A tryptophan sits on one helix of our target, with a glutamate just before it and another a turn beyond, offering a broad aromatic face in acidic surroundings. The target is a DUF4240 domain-containing protein from Cellulomonas composti, and the binder is an antibody Fv.

Here is the target: MTLDSEPPATLADFLPQFREYLGMYVPRCTYLSVCAFVAGYRWGAKDDTLGDFSEWMSERVATRPELGWPWLVLCELYPADELPDPVAFTDEQDAQAIEVLFGLLFDYYGISESTH

And here is the starting antibody: VH: EVQLQQSGPELVQPGASVKISCKTSGYTFTKFAIHWVKQSHGKSLEWIGGIYIRHDNTSYKQSFKDKATLTVDKSSSTAYMELNSLTSEDSAVYYCATTTFDYWGQGTLVTVSA VL: DILLTQSPAILSVSPGERVSFSCRASQSVNYQLHWFQQRINGSPRLLIEYASVLKSGIPSRFSGSGSGTDFTLTINSVESEDIADYYCQQRYSTPFTFGSGTKLEIK

Here is the predicted structure of the unmutated complex.
Amino acid sequence: MTLDSEPPATLADFLPQFREYLGMYVPRCTYLSVCAFVAGYRWGAKDDTLGDFSEWMSERVATRPELGWPWLVLCELYPADELPDPVAFTDEQDAQAIEVLFGLLFDYYGISESTH
Amino acid sequence: EVQLQQSGPELVQPGASVKISCKTSGYTFTKFAIHWVKQSHGKSLEWIGGIYIRHDNTSYKQSFKDKATLTVDKSSSTAYMELNSLTSEDSAVYYCATTTFDYWGQGTLVTVSA
Amino acid sequence: DILLTQSPAILSVSPGERVSFSCRASQSVNYQLHWFQQRINGSPRLLIEYASVLKSGIPSRFSGSGSGTDFTLTINSVESEDIADYYCQQRYSTPFTFGSGTKLEIK
């Protein structure tokens, strides 16, 4: 394996570009693909600034603290005991869930502008 | 239960400063943002800025960058907004609100009169 | 800055009627459009998040729809307690902005 030809960017620095140009980074703009990319970005870049996003989400969604952050994000859209299967999301369900995820990530990192 | 309790009304002279407090309870203060919103009499709501305590970051609407200063005291779970160089145009009710605007303080009336 | 235009400025309806509030954004805010109620002498109260998600404790007669630039808040059957000002808010980008509001009156 070779090192990337450019310095690693933190997830926080990348998120505005990711939201703006989502289709360039994921082959399908589905909620699960975006979640997988965010998780993979953290591991690939060894970026610890995502830190305790799951814990941050657990405090927001106190009724289901055992869930991982992808499911906790869905609790912002659906009743916590009636979460739909995101594999079966319509395009509209995916788009709304993705926007909620970005909104929560921006709040978590304190991102004040749509681009950096 | 999440609660935001703001300081009481202020009657001040033009040119003075005022510092409004927003004491929070019922959640982990340092993990979430506090936003401040202005509402002039009979007018809509205007976002002033937000303080993102976890990341030690503050964002302001451009028109408020030289007017408002947002700070926090983590030990007392209290957010503050200071308004400087007050004019009659600063007379309004000022609200604090949580990260997603789901909880709001009761509002603080600031009246600037000569 | 993203301008939110609410129309009409005043809605005057009878109890039990269906009423709709319009909010139009000057550019797409995707689903980052939220609705607030403010009764006289009260703080704003979040009703609807992400265009269509009803907040816990809000009566089911309230609903929201739309995405992108055109959004609607609907009260299926207006009650006297619904007399208030209603605001839309976008949180797609900073500065966060609110619409100018629609006042609901009961005849």

Numbering runs sequentially along each chain, which makes that tryptophan W56. Nobody has measured binding here; every structure and outcome is computed. Each mutant is made from the best design so far and compared with it.

## Mutant 1

We begin with heavy-chain F32->V, Y52->M and S59->N, plus light-chain R91->N. F32 rests against the target's W56, E59 and R60, and Y52 against G110; S59 and R91 only graze S112 and D107, respectively.

Computed binding drops sharply, and the antibody cannot be placed reliably. Losing the aromatic rings may hurt, though we cannot separate the mutations.

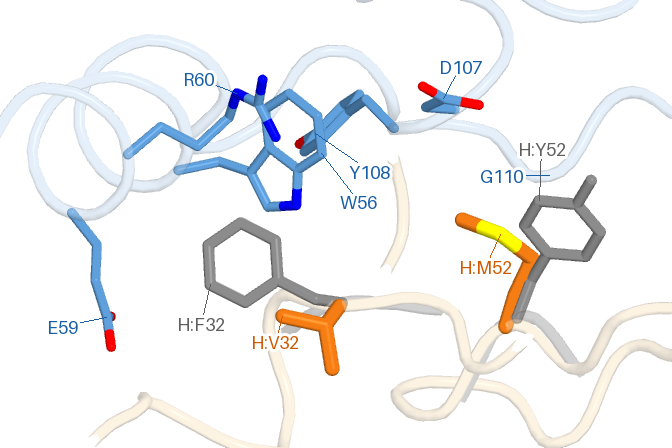
Heavy-chain Y52->M and F32->V, laid onto the earlier pose near target W56, E59, R60 and G110, with old side chains gray, new ones orange and target residues blue. Each close-up shows one of several predicted models, with close polar atoms joined by dashes; some don't hold up in repeat predictions, and the text doesn't count them.

## Mutant 2

Next come heavy-chain N57->R and T100->I, with light-chain Y31->R and Y92->F. N57 hydrogen-bonds to the target's G110 backbone, and T100 brushes R60 and D107. Y31 lies against A95 and Q96, and Y92 against R19 and E99.

The set is predicted to weaken binding greatly. With the pose uncertain, contacts offer no explanation.

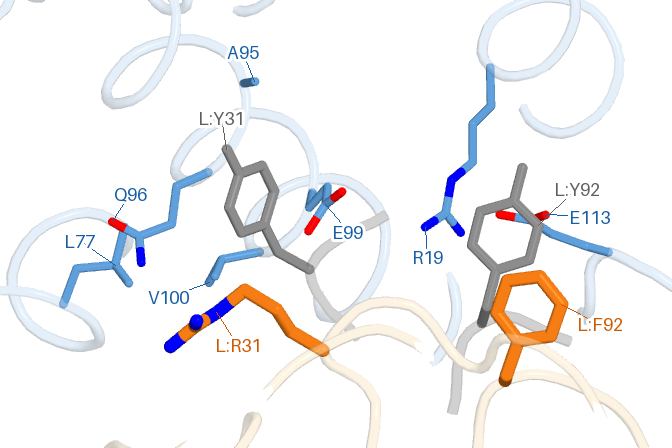
Light-chain Y31->R and Y92->F near target R19, A95, Q96 and E99.

## Mutant 3

Here we combine heavy-chain H55->R and T99->N with light-chain Q32->F and V53->I. H55 touches the target's Y108 and Y109, hydrogen-bonding to the Y108 backbone. T99 meets D107, Q32 meets E99, and V53 meets L77.

Computed binding goes far down. No dependable pose emerges, and no single mutation can be blamed.

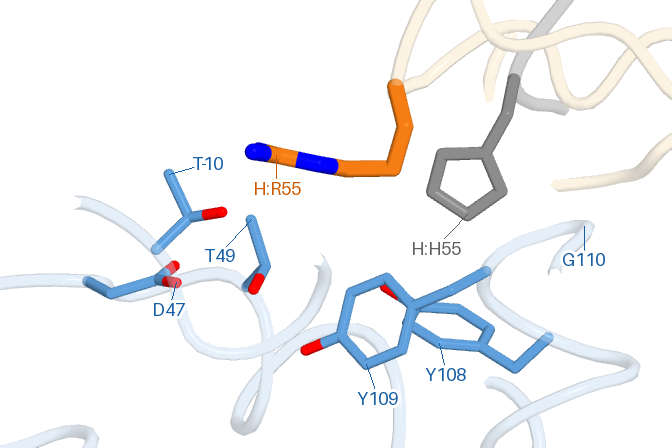
Heavy-chain H55->R near target Y108, Y109 and G110.

## Mutant 4

Now take heavy-chain T28->L and Y52->V. T28 hydrogen-bonds to the target's E59 through backbone and side chain, while Y52 covers G110.

The pair is predicted to weaken binding, leaving the pose unresolved. Leucine has no hydroxyl for E59, and valine has less reach than tyrosine; either could matter. We still hold the starting design.

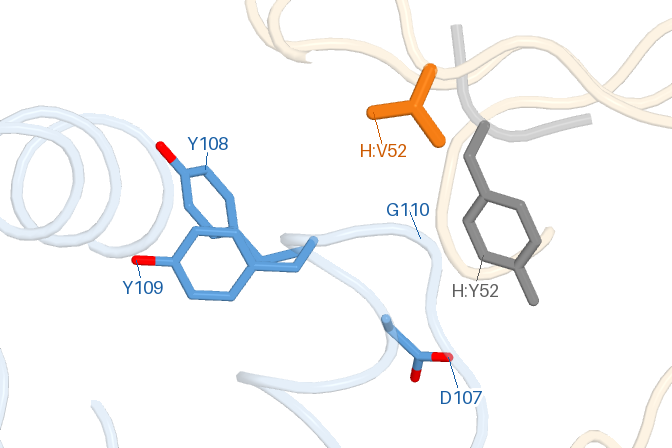
Heavy-chain Y52->V near target D107, Y108 and G110.

## Mutant 5

Light-chain N30->S alters a CDR-L1 residue that leans on the target's E99 and hydrogen-bonds to it.

Computed binding goes up, and we carry S30 forward. Serine keeps the contact but loses the hydrogen bond, so the contacts don't explain the gain. Perhaps a smaller side chain fits more easily.

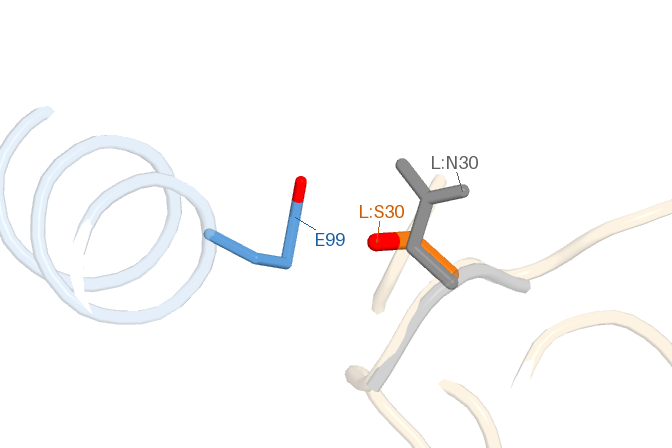
Light-chain N30->S beside target E99.

## Mutant 6

Consider light-chain Y31->F and V53->P. Y31 now spans the target's A95, Q96 and E99, and V53 touches L77.

This is predicted to weaken binding severely. F31 loses A95, while P53 keeps L77 and adds E76. The missing hydroxyl may matter, or proline may strain CDR-L2.

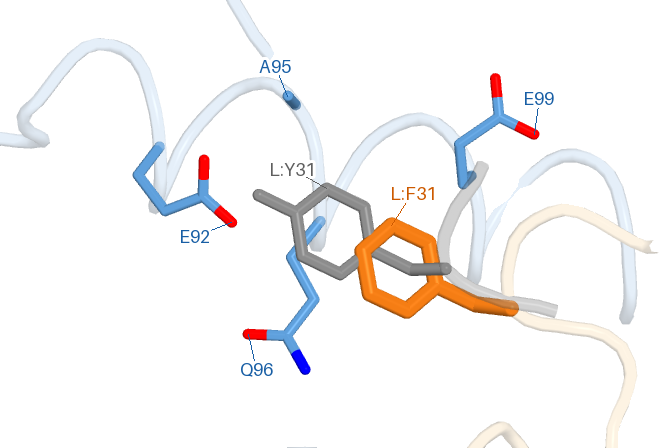
Light-chain Y31->F near target A95, Q96 and E99.

## Mutant 7

Heavy-chain Y27->N comes with light-chain Y50->N. Y27 only skims the target's E59, whereas Y50 lies against V100 and makes a backbone hydrogen bond to Q96.

Computed binding falls steeply, with no trustworthy pose. Asparagine would cover the hydrophobic V100 poorly, though Y27 might also support its own loop.

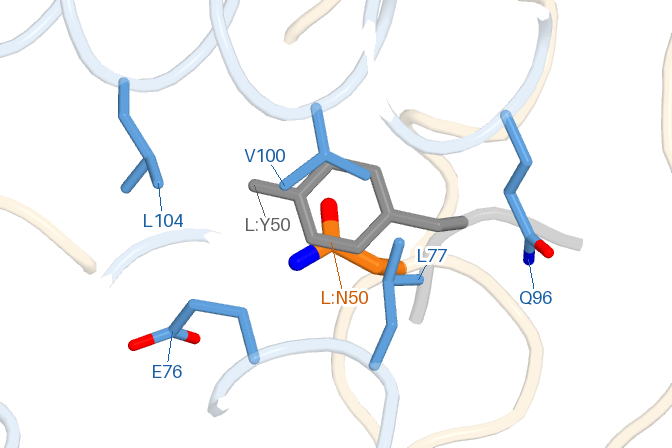
Light-chain Y50->N near target L77, Q96 and V100.

## Mutant 8

We turn to heavy-chain K31->R and H55->R. K31 forms salt bridges with the target's E55 and E59 and a backbone hydrogen bond to W56. H55 sits against Y108 and Y109.

Together they are predicted to strengthen binding, and both stay. R31 preserves the lysine's interactions and also lies against W56; R55 keeps Y109 but gives up Y108. Arginine's flat, charged tip plausibly suits an aromatic ring beside acids, but neither mutation is tested alone. Notice that H55->R was also in mutant 3: a group's result is no verdict on each member.

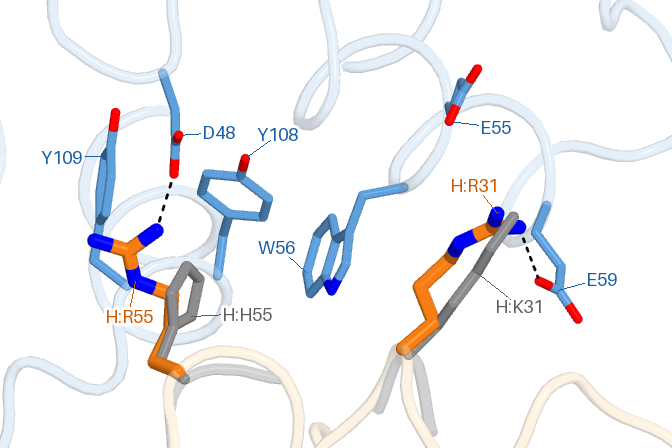
Heavy-chain K31->R and H55->R with target E55, W56, E59, Y108 and Y109.

## Mutant 9

This mutant carries heavy-chain F32->Y, S59->H, T100->S and D102->A. F32 contacts the target's W56, E59 and R60, and S59 hydrogen-bonds to S112. T100 grazes R60 and D107; D102 has no lasting partner.

Up goes computed binding, making this the best design so far. Y32 retains the ring's contacts and adds a hydrogen bond to the W56 backbone. H59 bonds to the G110 backbone while touching S112, and heavy-chain T99 now bonds to D107. S100 and A102 gain no contacts. The new bonds may help, as may removing a negative charge near an acidic target.

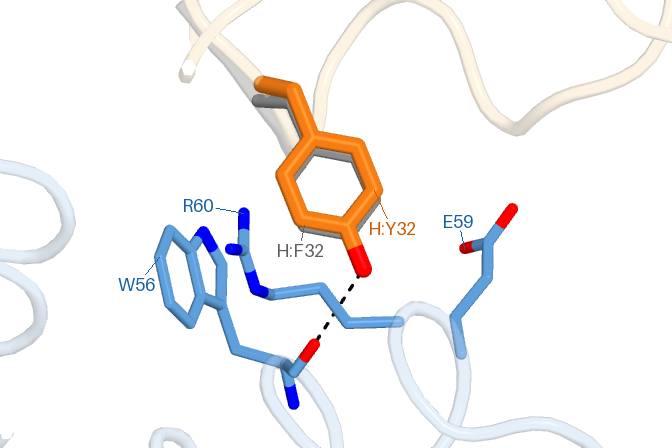
Heavy-chain F32->Y with target W56, E59 and R60.

## Mutant 10

Heavy-chain T99->L replaces the CDR-H3 threonine that hydrogen-bonds to the target's D107.

Computed binding holds about level, so we keep threonine. Leucine just brushes R60, and heavy-chain S100 takes over the bond to D107, which may offset the loss.

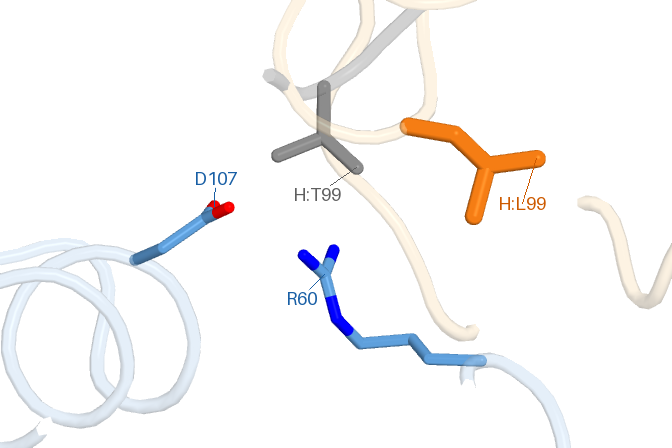
Heavy-chain T99->L near target R60 and D107.

## Mutant 11

We repeat heavy-chain T99->L, again removing D107's partner, and add light-chain S93->V, where serine scarcely reaches the target's E113.

Predicted binding is essentially unchanged, and neither is kept. S100 again bonds to D107. V93 rests against E113, but light-chain Q32 loses a hydrogen bond to the E99 backbone, so the changes may cancel.

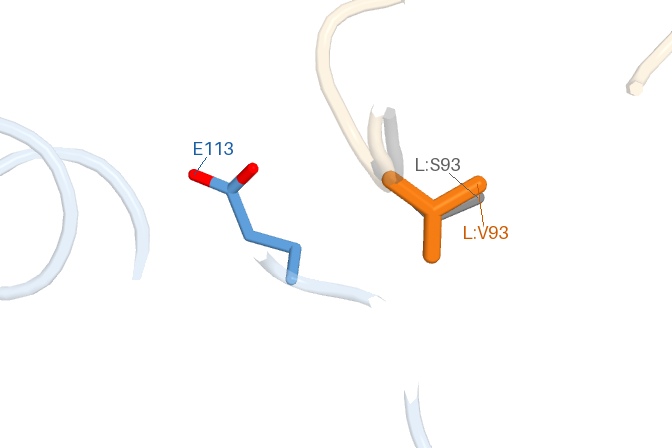
Light-chain S93->V beside target E113.

## Mutant 12

Now we have heavy-chain Y27->H, R55->K and H59->Y, with light-chain Y92->F. Y27 grazes the target's E59, R55 touches Y109, and H59 engages G110 and S112. Y92 contacts R19 and E99.

Computed binding goes down a long way. K55, Y59 and F92 keep their partners and even add contacts, but H27 lets go of E59. Nearby, heavy-chain Y32 loses W56, and T28 its backbone bond to E59. A disturbed CDR-H1 is a plausible cause.

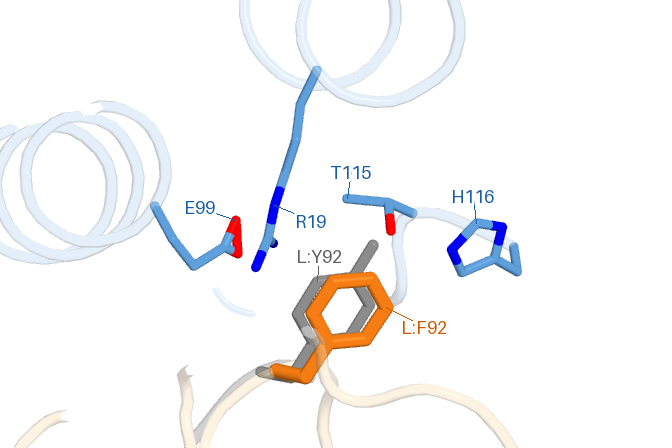
Light-chain Y92->F near target R19, E99 and H116.

## Mutant 13

Heavy-chain Y27->W, Y32->F and R54->H join light-chain Y31->V. Y27 skims the target's E59, Y32 bonds to the W56 backbone, R54 forms a salt bridge with D52, and Y31 spans A95, Q96 and E99.

The prediction is much weaker binding. The pose shifts: W27 loses contact, F32 lacks the W56 bond, H54 trades the salt bridge for a Y108 backbone bond, and V31 retains only E99. Heavy-chain T28 also releases E59. Contacts gained elsewhere apparently cannot compensate.

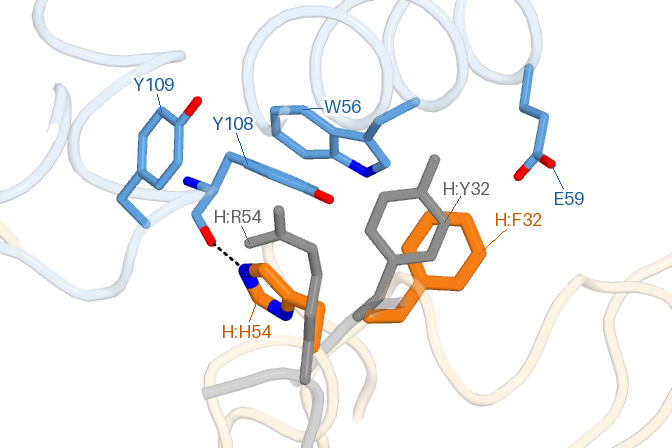
Heavy-chain Y32->F and R54->H near target W56, E59 and Y108, with the old binder laid onto the new pose.

## Mutant 14

Take heavy-chain T28->I and light-chain Y31->N. T28 hydrogen-bonds to the target's E59, and Y31 covers A95, Q96 and E99.

They are predicted to weaken binding substantially. The antibody shifts, I28 leaves the target, and N31 reaches only E99. Heavy-chain R31 and Y32 lose their hydrogen bonds to W56. Changing anchors on both chains probably unseats the interface.

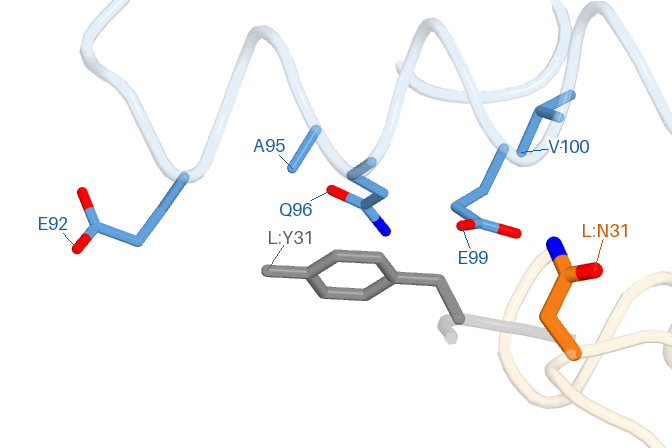
Light-chain Y31->N near target A95, Q96 and E99.

## Mutant 15

Light-chain Y31->L changes only that tyrosine lying across the target's A95, Q96 and E99.

Computed binding goes down. Leucine keeps Q96 and E99 but misses A95, and light-chain Y50 loses its backbone bond to Q96. Even phenylalanine missed A95, suggesting that tyrosine's full length matters.

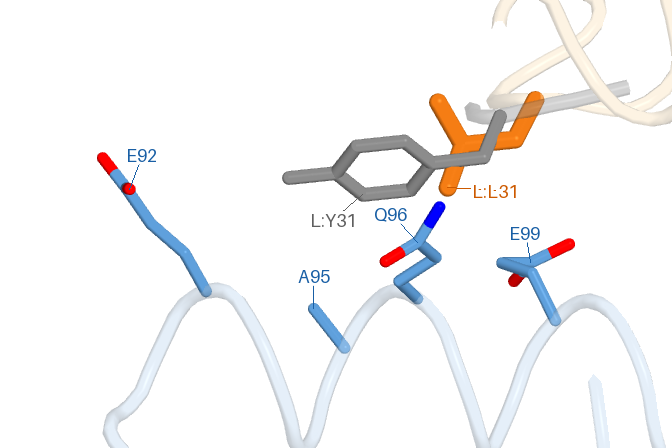
Light-chain Y31->L near target A95, Q96 and E99.

## What this target wants

The best design overall is mutant 9, with light-chain N30->S and heavy-chain K31->R, F32->Y, H55->R, S59->H, T100->S and D102->A. Its modelled interface is confident, and its predicted binding is far stronger than at the start.

Its sequence is: VH: EVQLQQSGPELVQPGASVKISCKTSGYTFTRYAIHWVKQSHGKSLEWIGGIYIRRDNTHYKQSFKDKATLTVDKSSSTAYMELNSLTSEDSAVYYCATTSFAYWGQGTLVTVSA VL: DILLTQSPAILSVSPGERVSFSCRASQSVSYQLHWFQQRINGSPRLLIEYASVLKSGIPSRFSGSGSGTDFTLTINSVESEDIADYYCQQRYSTPFTFGSGTKLEIK

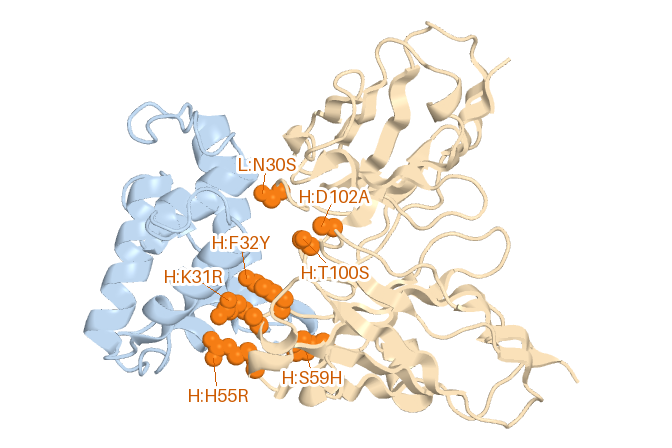
The final complex, target pale blue and binder pale orange, with side chains that differ from the start as orange spheres.

Around the target's E55, W56 and E59, the predictions favor a hydroxyl at heavy-chain 28, arginine at 31 and tyrosine at 32. They favor heavy-chain R54 opposite D52, with Y52, R55, N57 and H59 along the stretch from D107 to S112. Heavy-chain 99 tolerates leucine, apparently because S100 can serve D107. Along the target's helix from A95 to V100, they favor a small serine at light-chain 30 and tyrosine at 31, with Y50 against V100 and Y92 against R19.

Avoid shortening light-chain Y31. Be wary, too, of hydrophobic replacements for heavy-chain T28, and of replacing heavy-chain Y27 or Y52 or light-chain Y50, though these warnings come only from combined mutations. What the predictions favor is aromatic cover with well-placed hydrogen-bond donors and positive charge facing the target's acids.